# Minibinder designs against a bacterial PTS EIIA type-2 domain protein

The starting design was a 90-residue helical minibinder that sat against a bacterial PTS EIIA type-2 domain-containing protein. All structures and effects described here were computed, and none was measured.

Target: MRGACLEMKLLEYLRPEHIVLDLEARDSAEVIQTLVRRIPELEAVADPAAVAEALLAREAAHTTALDNGVAVPHATVAGLDRPLLVVGVSRDGVRYGPAGLEPVQVFFLLLSPPERAALHIKLLARIARLVRRPGLVERLGGAASPEAVFRELERVDAQHV

Starting design: MKEKEKEKLKKMIIKEAFDFVKNFYLDAYKDKNPDEKEIIEALNEVLFIIIFKFKVNELSDKDLDEIIDEVFKKYFKFVKEEKKKRKKKQ

Modelled complex:
Amino acid sequence: MRGACLEMKLLEYLRPEHIVLDLEARDSAEVIQTLVRRIPELEAVADPAAVAEALLAREAAHTTALDNGVAVPHATVAGLDRPLLVVGVSRDGVRYGPAGLEPVQVFFLLLSPPERAALHIKLLARIARLVRRPGLVERLGGAASPEAVFRELERVDAQHV
Amino acid sequence: MKEKEKEKLKKMIIKEAFDFVKNFYLDAYKDKNPDEKEIIEALNEVLFIIIFKFKVNELSDKDLDEIIDEVFKKYFKFVKEEKKKRKKKQ
């Protein structure tokens, strides 16, 4: 069945332990470092500090902060065999992007194998569509637990066409 | 959005993304063999910006998959043709 491949589901790449609730950070560097630390398996294939630097360099080139309180930090990581997704939630928001943008409350950090470039951008496109759903960002920002975040994402990820 | 309008949008996105990365390839690598990893990263960033800029809420996941696949198809065809042109006898 074309277009309904499980490989394209965001939840295929998100584990509950990769959900950071009540994220406290002052800026994009602290956000990115906190989220990268939630992927202990990353050390088997890459230096986490180098991955954080790649994410920061990408952010500096063009912010991934959107106009709705979401940011999508992303990079490719040599040695990965599949994408890894980390979700962070900050109830008060972080001044993540350039001055003048609203604080960011929800972070989708995506790391992908360089050999899977088309999948990488397809997953980013899924995130872009998902975060435009009415009320989703507010519900994620107000979630009481990582399990609540996971369930909400599972629900909306199953509904897309 | 009507089907005709959707197809026009999809074609426009494909054209803009491919034209950007084609020009990036030609401009950055006039005298060298291109670093394909760097060019693929540039393509991903162009597609990210276009997808978020156009607020493509009206497009389905299938539509976005087709756009992305077509851009990569055009890119790899272009690169293959450019490599043939740059192969020269001494």
């Amino acid at each position: 069945m074309r277009g309904a491949c499980l490989e394209m589901k965001l939840l295929e790449y998100l584990r509950p332990e990769h959900i950071v609730l009540d994220l406290e950070a002052r800026d994009s560097a602290e956000v990115i470092q906190t989220l990268v630390r939630r992927i202990p398996e990353l050390e088997a294939v890459a230096d986490p500090a180098a991955v954080a630097e790649a994410l920061l360099a990408r952010e500096a080139a063009h912010t991934t902060a959107l106009d709705n309180g979401v940011a999508v930090p992303h990079a490719t990581v040599a040695g990965l065999d599949r994408p890894l997704l980390v979700v962070g939630v900050s109830r008060d928001g972080v001044r993540y992007g350039p001055a003048g943008l609203e604080p960011v409350q929800v972070f989708f950090l995506l790391l992908s194998p360089p050999e899977r470039a088309a999948l990488h951008i397809k997953l980013l496109a899924r995130i872009a569509r998902l975060v435009r759903r009415p009320g989703l960002v507010e519900r994620l920002g107000g979630a009481a637990s990582p399990e609540a975040v996971f369930r909400e994402l599972e629900r909306v990820d199953a509904q897309h066409v | 959005m009507k089907e005709k309008e959707k197809e026009k949008l999809k074609k426009m996105i494909i054209k803009e993304a491919f034209d950007f990365v084609k020009n990036f390839y030609l401009d950055a690598y006039k005298d060298k063999n291109p670093d394909e990893k760097e060019i693929i990263e540039a393509l991903n960033e162009v597609l990210f910006i276009i997808i978020f800029k156009f607020k493509v809420n009206e497009l389905s996941d299938k539509d976005l998959d087709e756009i992305i696949d077509e851009v990569f198809k055009k890119y790899f065809k272009f690169v293959k043709e450019e490599k043939k042109k740059r192969k020269k006898k001494q």

The binder's second and third helices and their connecting loop lay along the target helix spanning Ala117 to Arg132. Binder Phe48 and Phe52 reached a largely hydrophobic patch, while acidic residues on the third helix faced target Lys122, Arg126 and Arg129. Each design was made from, and compared with, the reference: the best design up to that point, initially the starting design.

1. Glu45→Leu and Phe72→Lys were tested together. Glu45 had formed a salt bridge with target Arg58 and a hydrogen bond with His74; Phe72 had rested on target Ala117 and Ala118. The result was a large predicted loss, with no reliable placement of the binder. Removing polar bonds and putting charge against a nonpolar surface could each have contributed.

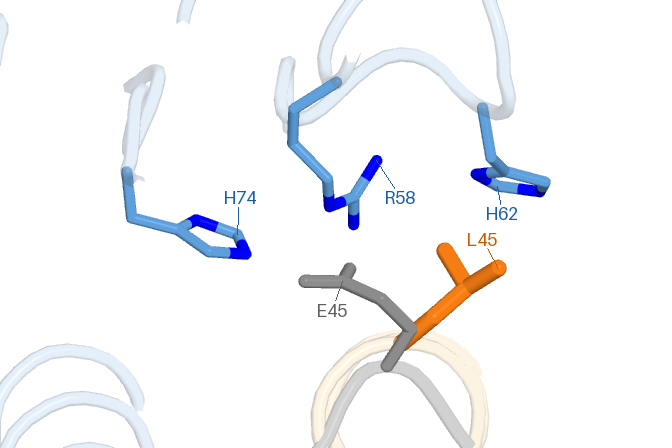
Glu45→Leu near target Arg58, His62 and His74, with the old side chain gray, the new one orange and target residues blue. These views use one predicted model apiece and draw its polar contacts as dashes; only those that persist from model to model count as bonds in the text.

2. Phe48→Gln replaced a ring lying against target Thr64, Val72, His74 and Leu124, and Leu59→Ala changed a residue whose backbone bonded to target Arg129. The modelled interaction became much weaker, and the binding position was uncertain. Alanine retains the backbone, so losing the aromatic ring seemed the likelier cause.

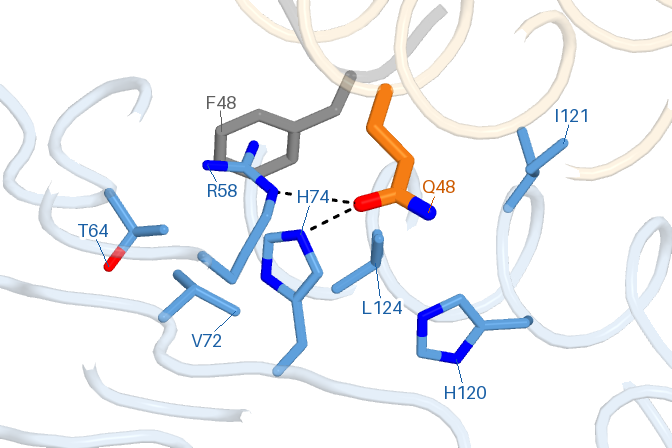
Phe48→Gln amid target residues including Thr64, Val72, His74 and Leu124.

3. Val56→Ile was paired with Asp61→Glu. Val56 had grazed target Arg129, and Asp61 had formed salt bridges with both Arg126 and Arg129. The pair was predicted to be strongly deleterious. Ile56 stayed marginal, Glu61 kept only the Arg126 bridge, and binder Asp65 lost its own bridge to that arginine. The longer acid may have fitted poorly between the arginines.

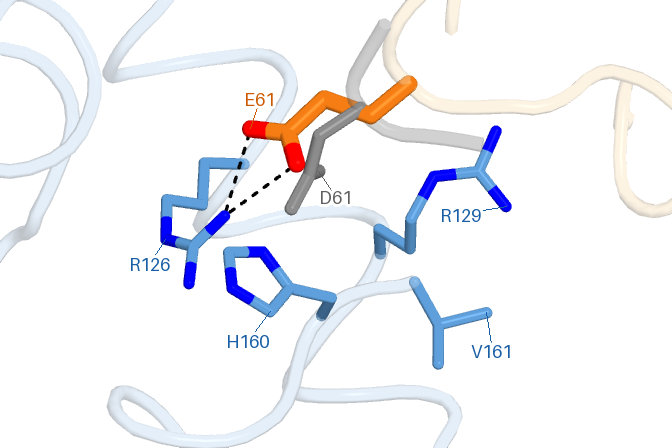
Asp61→Glu beside target Arg126 and Arg129.

4. Glu41→Leu altered a hydrogen-bond partner of target Thr76, and Ile68→Glu a residue nestled against target Ala118, Ile121 and Lys122. Predicted binding fell sharply, leaving no dependable model of the complex. Burying a carboxylate beside Ile121 was plausibly costly, as was losing the hydrogen bond.

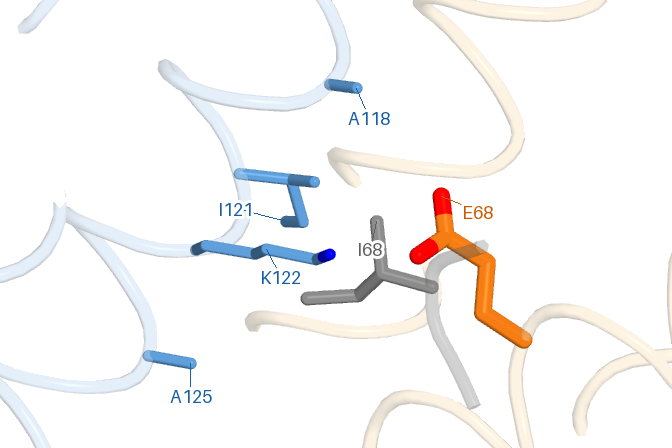
Ile68→Glu near target Ala118, Ile121 and Lys122.

5. This design combined Glu41→Arg, Leu47→Ile, Ser60→Thr and Lys62→Arg. On the target, Glu41 had bonded to Thr76 and Leu47 had touched Ile121; Ser60 had brushed Arg129 and Val161, and Lys62 just Val161. A large loss was predicted, and the binder could not be placed with confidence. Charge reversal near target Arg58 was one possible cause.

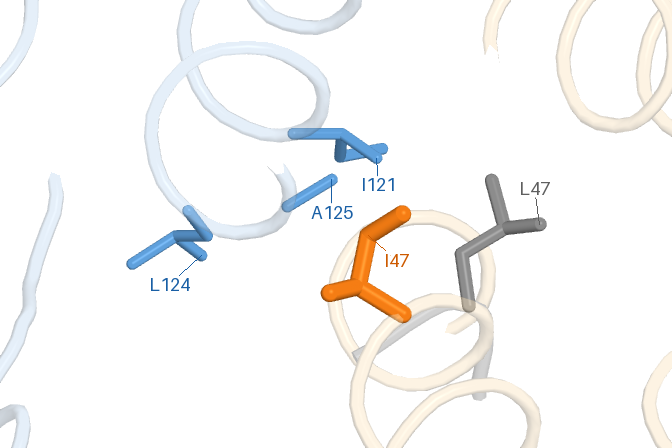
Leu47→Ile near target Ile121, Leu124 and Ala125.

6. Asn44→Ala shortened a residue in faint contact with target Ala117, His120 and Ile121, while Lys55→Asp reversed the charge paired with target Asp67. Together they were predicted to diminish binding. Ala44 settled against Ile121, but Asp55 only skimmed target Arg132, and binder Phe48 and Phe52 each lost a contact. The broken salt bridge may have outweighed the new packing.

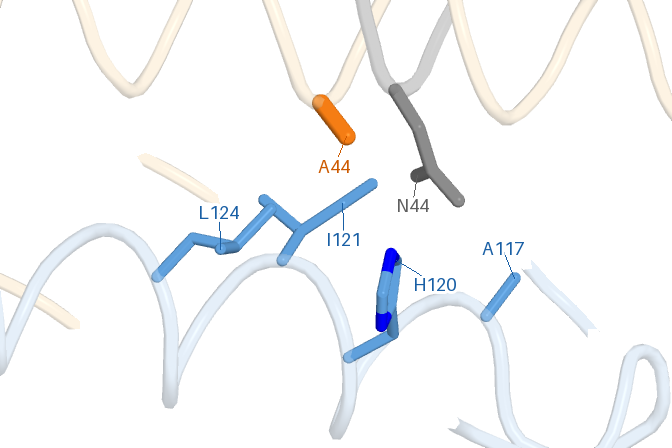
Asn44→Ala near target Ala117, His120 and Ile121.

7. Ile49→Leu, Leu59→Ile, Leu64→Tyr and Ile68→Tyr came together. The old residues had contacted, respectively, target His62; Arg129; Ala125 and Arg129; and Ala118, Ile121 and Lys122. The modelled interaction weakened greatly, with no trustworthy arrangement found. Two tyrosines may have been too bulky for the space between the helices.

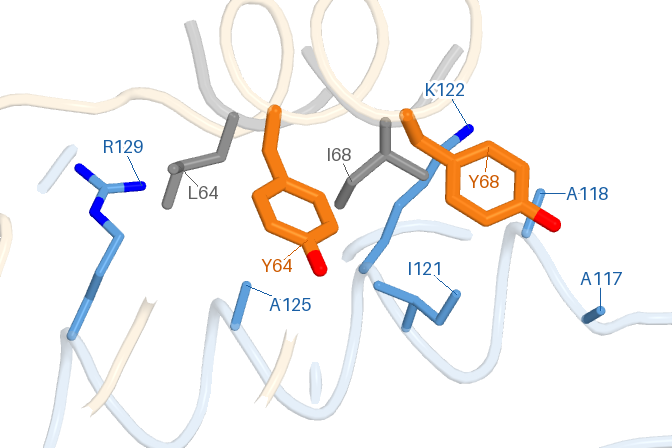
Leu64→Tyr and Ile68→Tyr near target Ile121, Lys122, Ala125 and Arg129.

8. Glu45→Ile changed the polar partner of target Arg58 and His74, and Ile68→Met the residue against target Ala118, Ile121 and Lys122. These mutations were predicted to be very deleterious. Ile45 still touched Arg58 but could form neither polar bond, and Met68 missed Ala118. Hydrophobic contact was apparently a poor substitute at position 45, although Met68 may have shared responsibility.

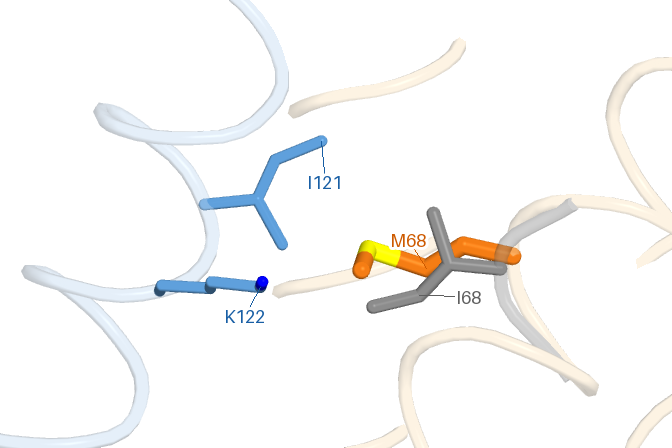
Ile68→Met near target Ile121 and Lys122, with the old binder laid onto the new pose.

9. The mutations were Ser60→Phe, Asp61→Met, Asp65→Gln and Phe72→Trp. Ser60 had been peripheral, both aspartates had paired with target Arg126 (Asp61 also with Arg129), and Phe72 had covered target Ala117 and Ala118. Binding was predicted to diminish greatly, and the docking was unreliable. Removing two acids opposite a basic patch probably hurt, as might the added bulk.

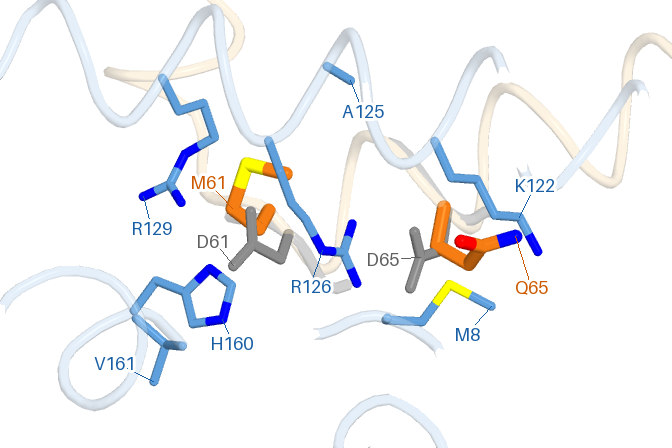
Asp61→Met and Asp65→Gln near target Lys122, Arg126 and Arg129, with the variant laid onto the earlier design's pose.

10. Leu47→Phe and Leu64→Ile changed residues touching target Ile121 and target Ala125 and Arg129, respectively. A large predicted loss followed. Phe47 still met Ile121, but Ile64 made no consistent contact, and binder Asp65 switched its salt bridge from target Arg126 to Lys122. Isoleucine branches closer to the backbone and may have lacked leucine's reach.

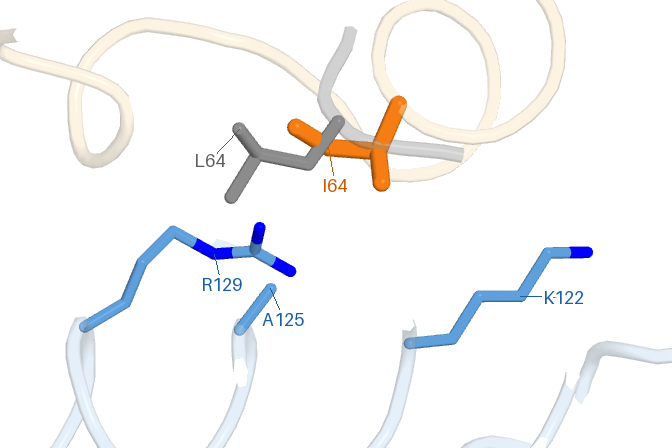
Leu64→Ile near target Lys122, Ala125 and Arg129.

11. Asn44→Gly, Ile49→Ala, Asp61→Glu and Phe72→Tyr were combined. Asn44 had been marginal; on the target, Ile49 had met His62, Asp61 both Arg126 and Arg129, and Phe72 Ala117 and Ala118. The modelled interaction got weaker. The binder shifted, Glu61 turned to target Met8 and Lys122, Ala49 lost contact, and Gly44 and Tyr72 touched only lightly. Leaving the arginines may have contributed.

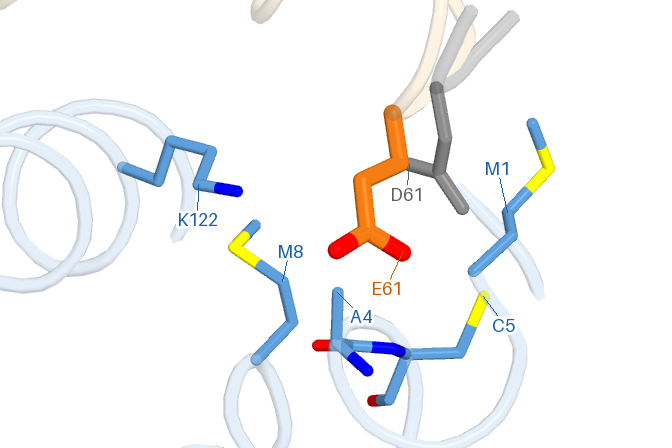
Asp61→Glu near target Met8 and Lys122, with the old binder laid onto the new pose.

12. Asn44→Met lengthened the residue grazing target Ala117, His120 and Ile121, and Asp61→Asn neutralized the partner of target Arg126 and Arg129. The pair was predicted to boost binding and became the reference. Met44 lay against all three of its neighbours plus target Thr76. Asn61 touched both arginines and target Val161, and hydrogen-bonded to Arg129. Fuller packing may have helped, and a short polar side chain seemed to matter more than charge at position 61.

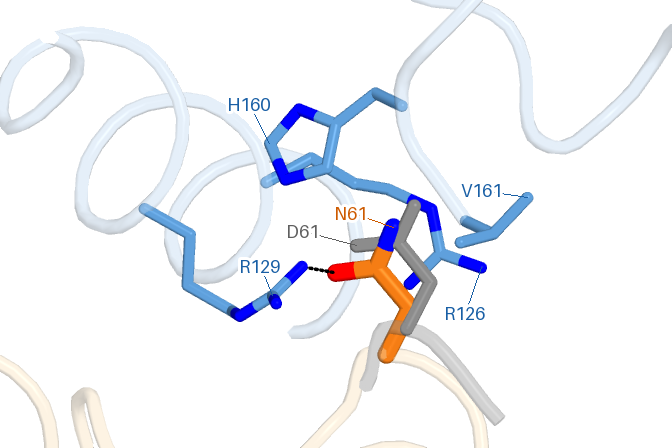
Asp61→Asn near target Arg126, Arg129 and Val161.

13. Leu47→Met changed a contact with target Ile121, and Asn57→Asp a loop residue that by then had no steady partner. They were predicted to be beneficial, and both were carried into a new reference. Met47 kept Ile121, Asp57 formed a salt bridge with target Arg132, and the backbone of binder Phe52 also bonded to that arginine. The added charge may have helped secure the loop.

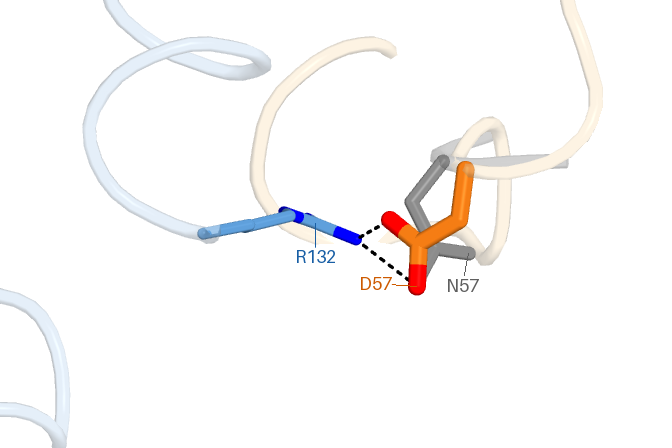
Asn57→Asp beside target Arg132.

14. Val56→Ala, Leu59→Met, Asp65→Ser and Ile68→Trp were made together. Val56 had lacked a steady contact; on the target, Leu59 had bonded to Arg129, Asp65 had met Lys122 and paired with Arg126, and Ile68 had touched Ala118, Ile121 and Lys122. The predicted loss was large, and no credible complex emerged. Crowding by tryptophan and the missing acid were both plausible causes.

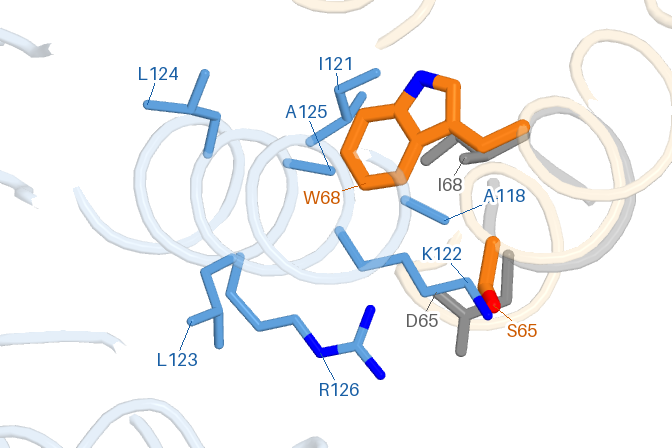
Ile68→Trp and Asp65→Ser near target Ile121, Lys122 and Arg126, with the variant laid onto the earlier design's pose.

15. This design carried Lys37→Asn, Met44→Ala, Ile68→Val and Phe72→Tyr. Lys37 had made no stable contact, Met44 had spanned target Thr76, Ala117, His120 and Ile121, and Ile68 and Phe72 had covered the target's Ala117 to Lys122 stretch. The outcome was a predicted gain, and all four mutations were kept. Asn37 hydrogen-bonded to Thr76, Ala44 and Val68 retained Ile121, and Tyr72 kept the old ring's contacts. Binder Ile40 gained Ala117, while Glu41 moved against target Arg58 and Ala75 as Glu45 left Arg58. Smaller side chains may have let the helices settle differently. Ala44 and Tyr72 had also appeared in weaker designs, so their effects may have depended on context.

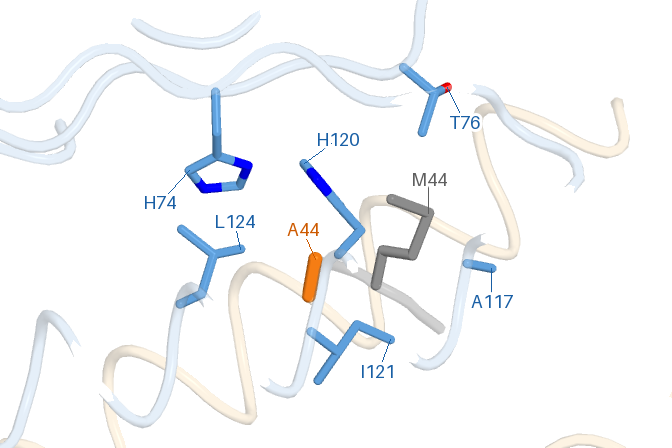
Met44→Ala near target Thr76, Ala117, His120 and Ile121.

Design 15 was the best overall, with a confidently modelled interface and a large predicted gain over the start. Asp57 remained, but its salt bridge was no longer evident.

Final design: MKEKEKEKLKKMIIKEAFDFVKNFYLDAYKDKNPDENEIIEALAEVMFIIIFKFKVDELSNKDLDEIVDEVYKKYFKFVKEEKKKRKKKQ

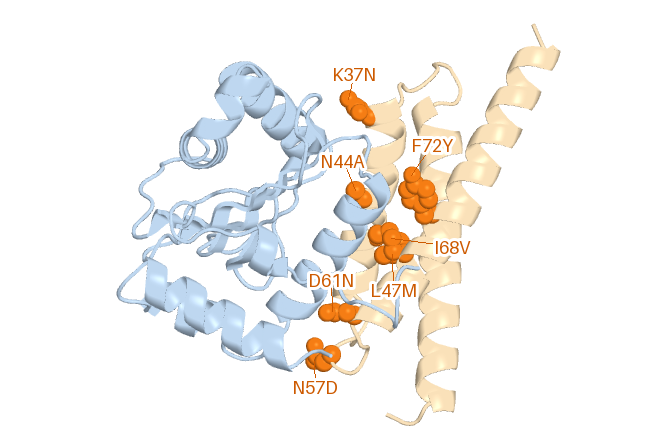
The final complex, with the target pale blue, the binder pale orange and side chains differing from the start as orange spheres.

The predictions favored a hydrophobic centre with polar edges, although mutations always came in groups and individual roles remained inferences. Binder Phe48 and Phe52 supplied aromatic rings for the patch around target Leu66, Val72 and Ala128. Target Ile121 was enclosed by Leu43, Ala44, Met47, Val68 and Tyr72, while Ile51 and Leu64 covered target Ala125. Position 68 suited a compact branched side chain, and position 72 a phenylalanine or tyrosine ring.

At the edges, the favored designs kept Asp65 and Asp69 opposite target Arg126 and Lys122, a short polar residue at 61, and loop backbone bonds to target Arg129. Asn37, Glu41 and Glu45 provided hydrogen bonds around target Thr76, His74 and His62. The predictions argued against bulk or charge at 68, replacing Phe48 or Leu64, lengthening residue 61, removing the acid at 65, and making 41 or 45 hydrophobic.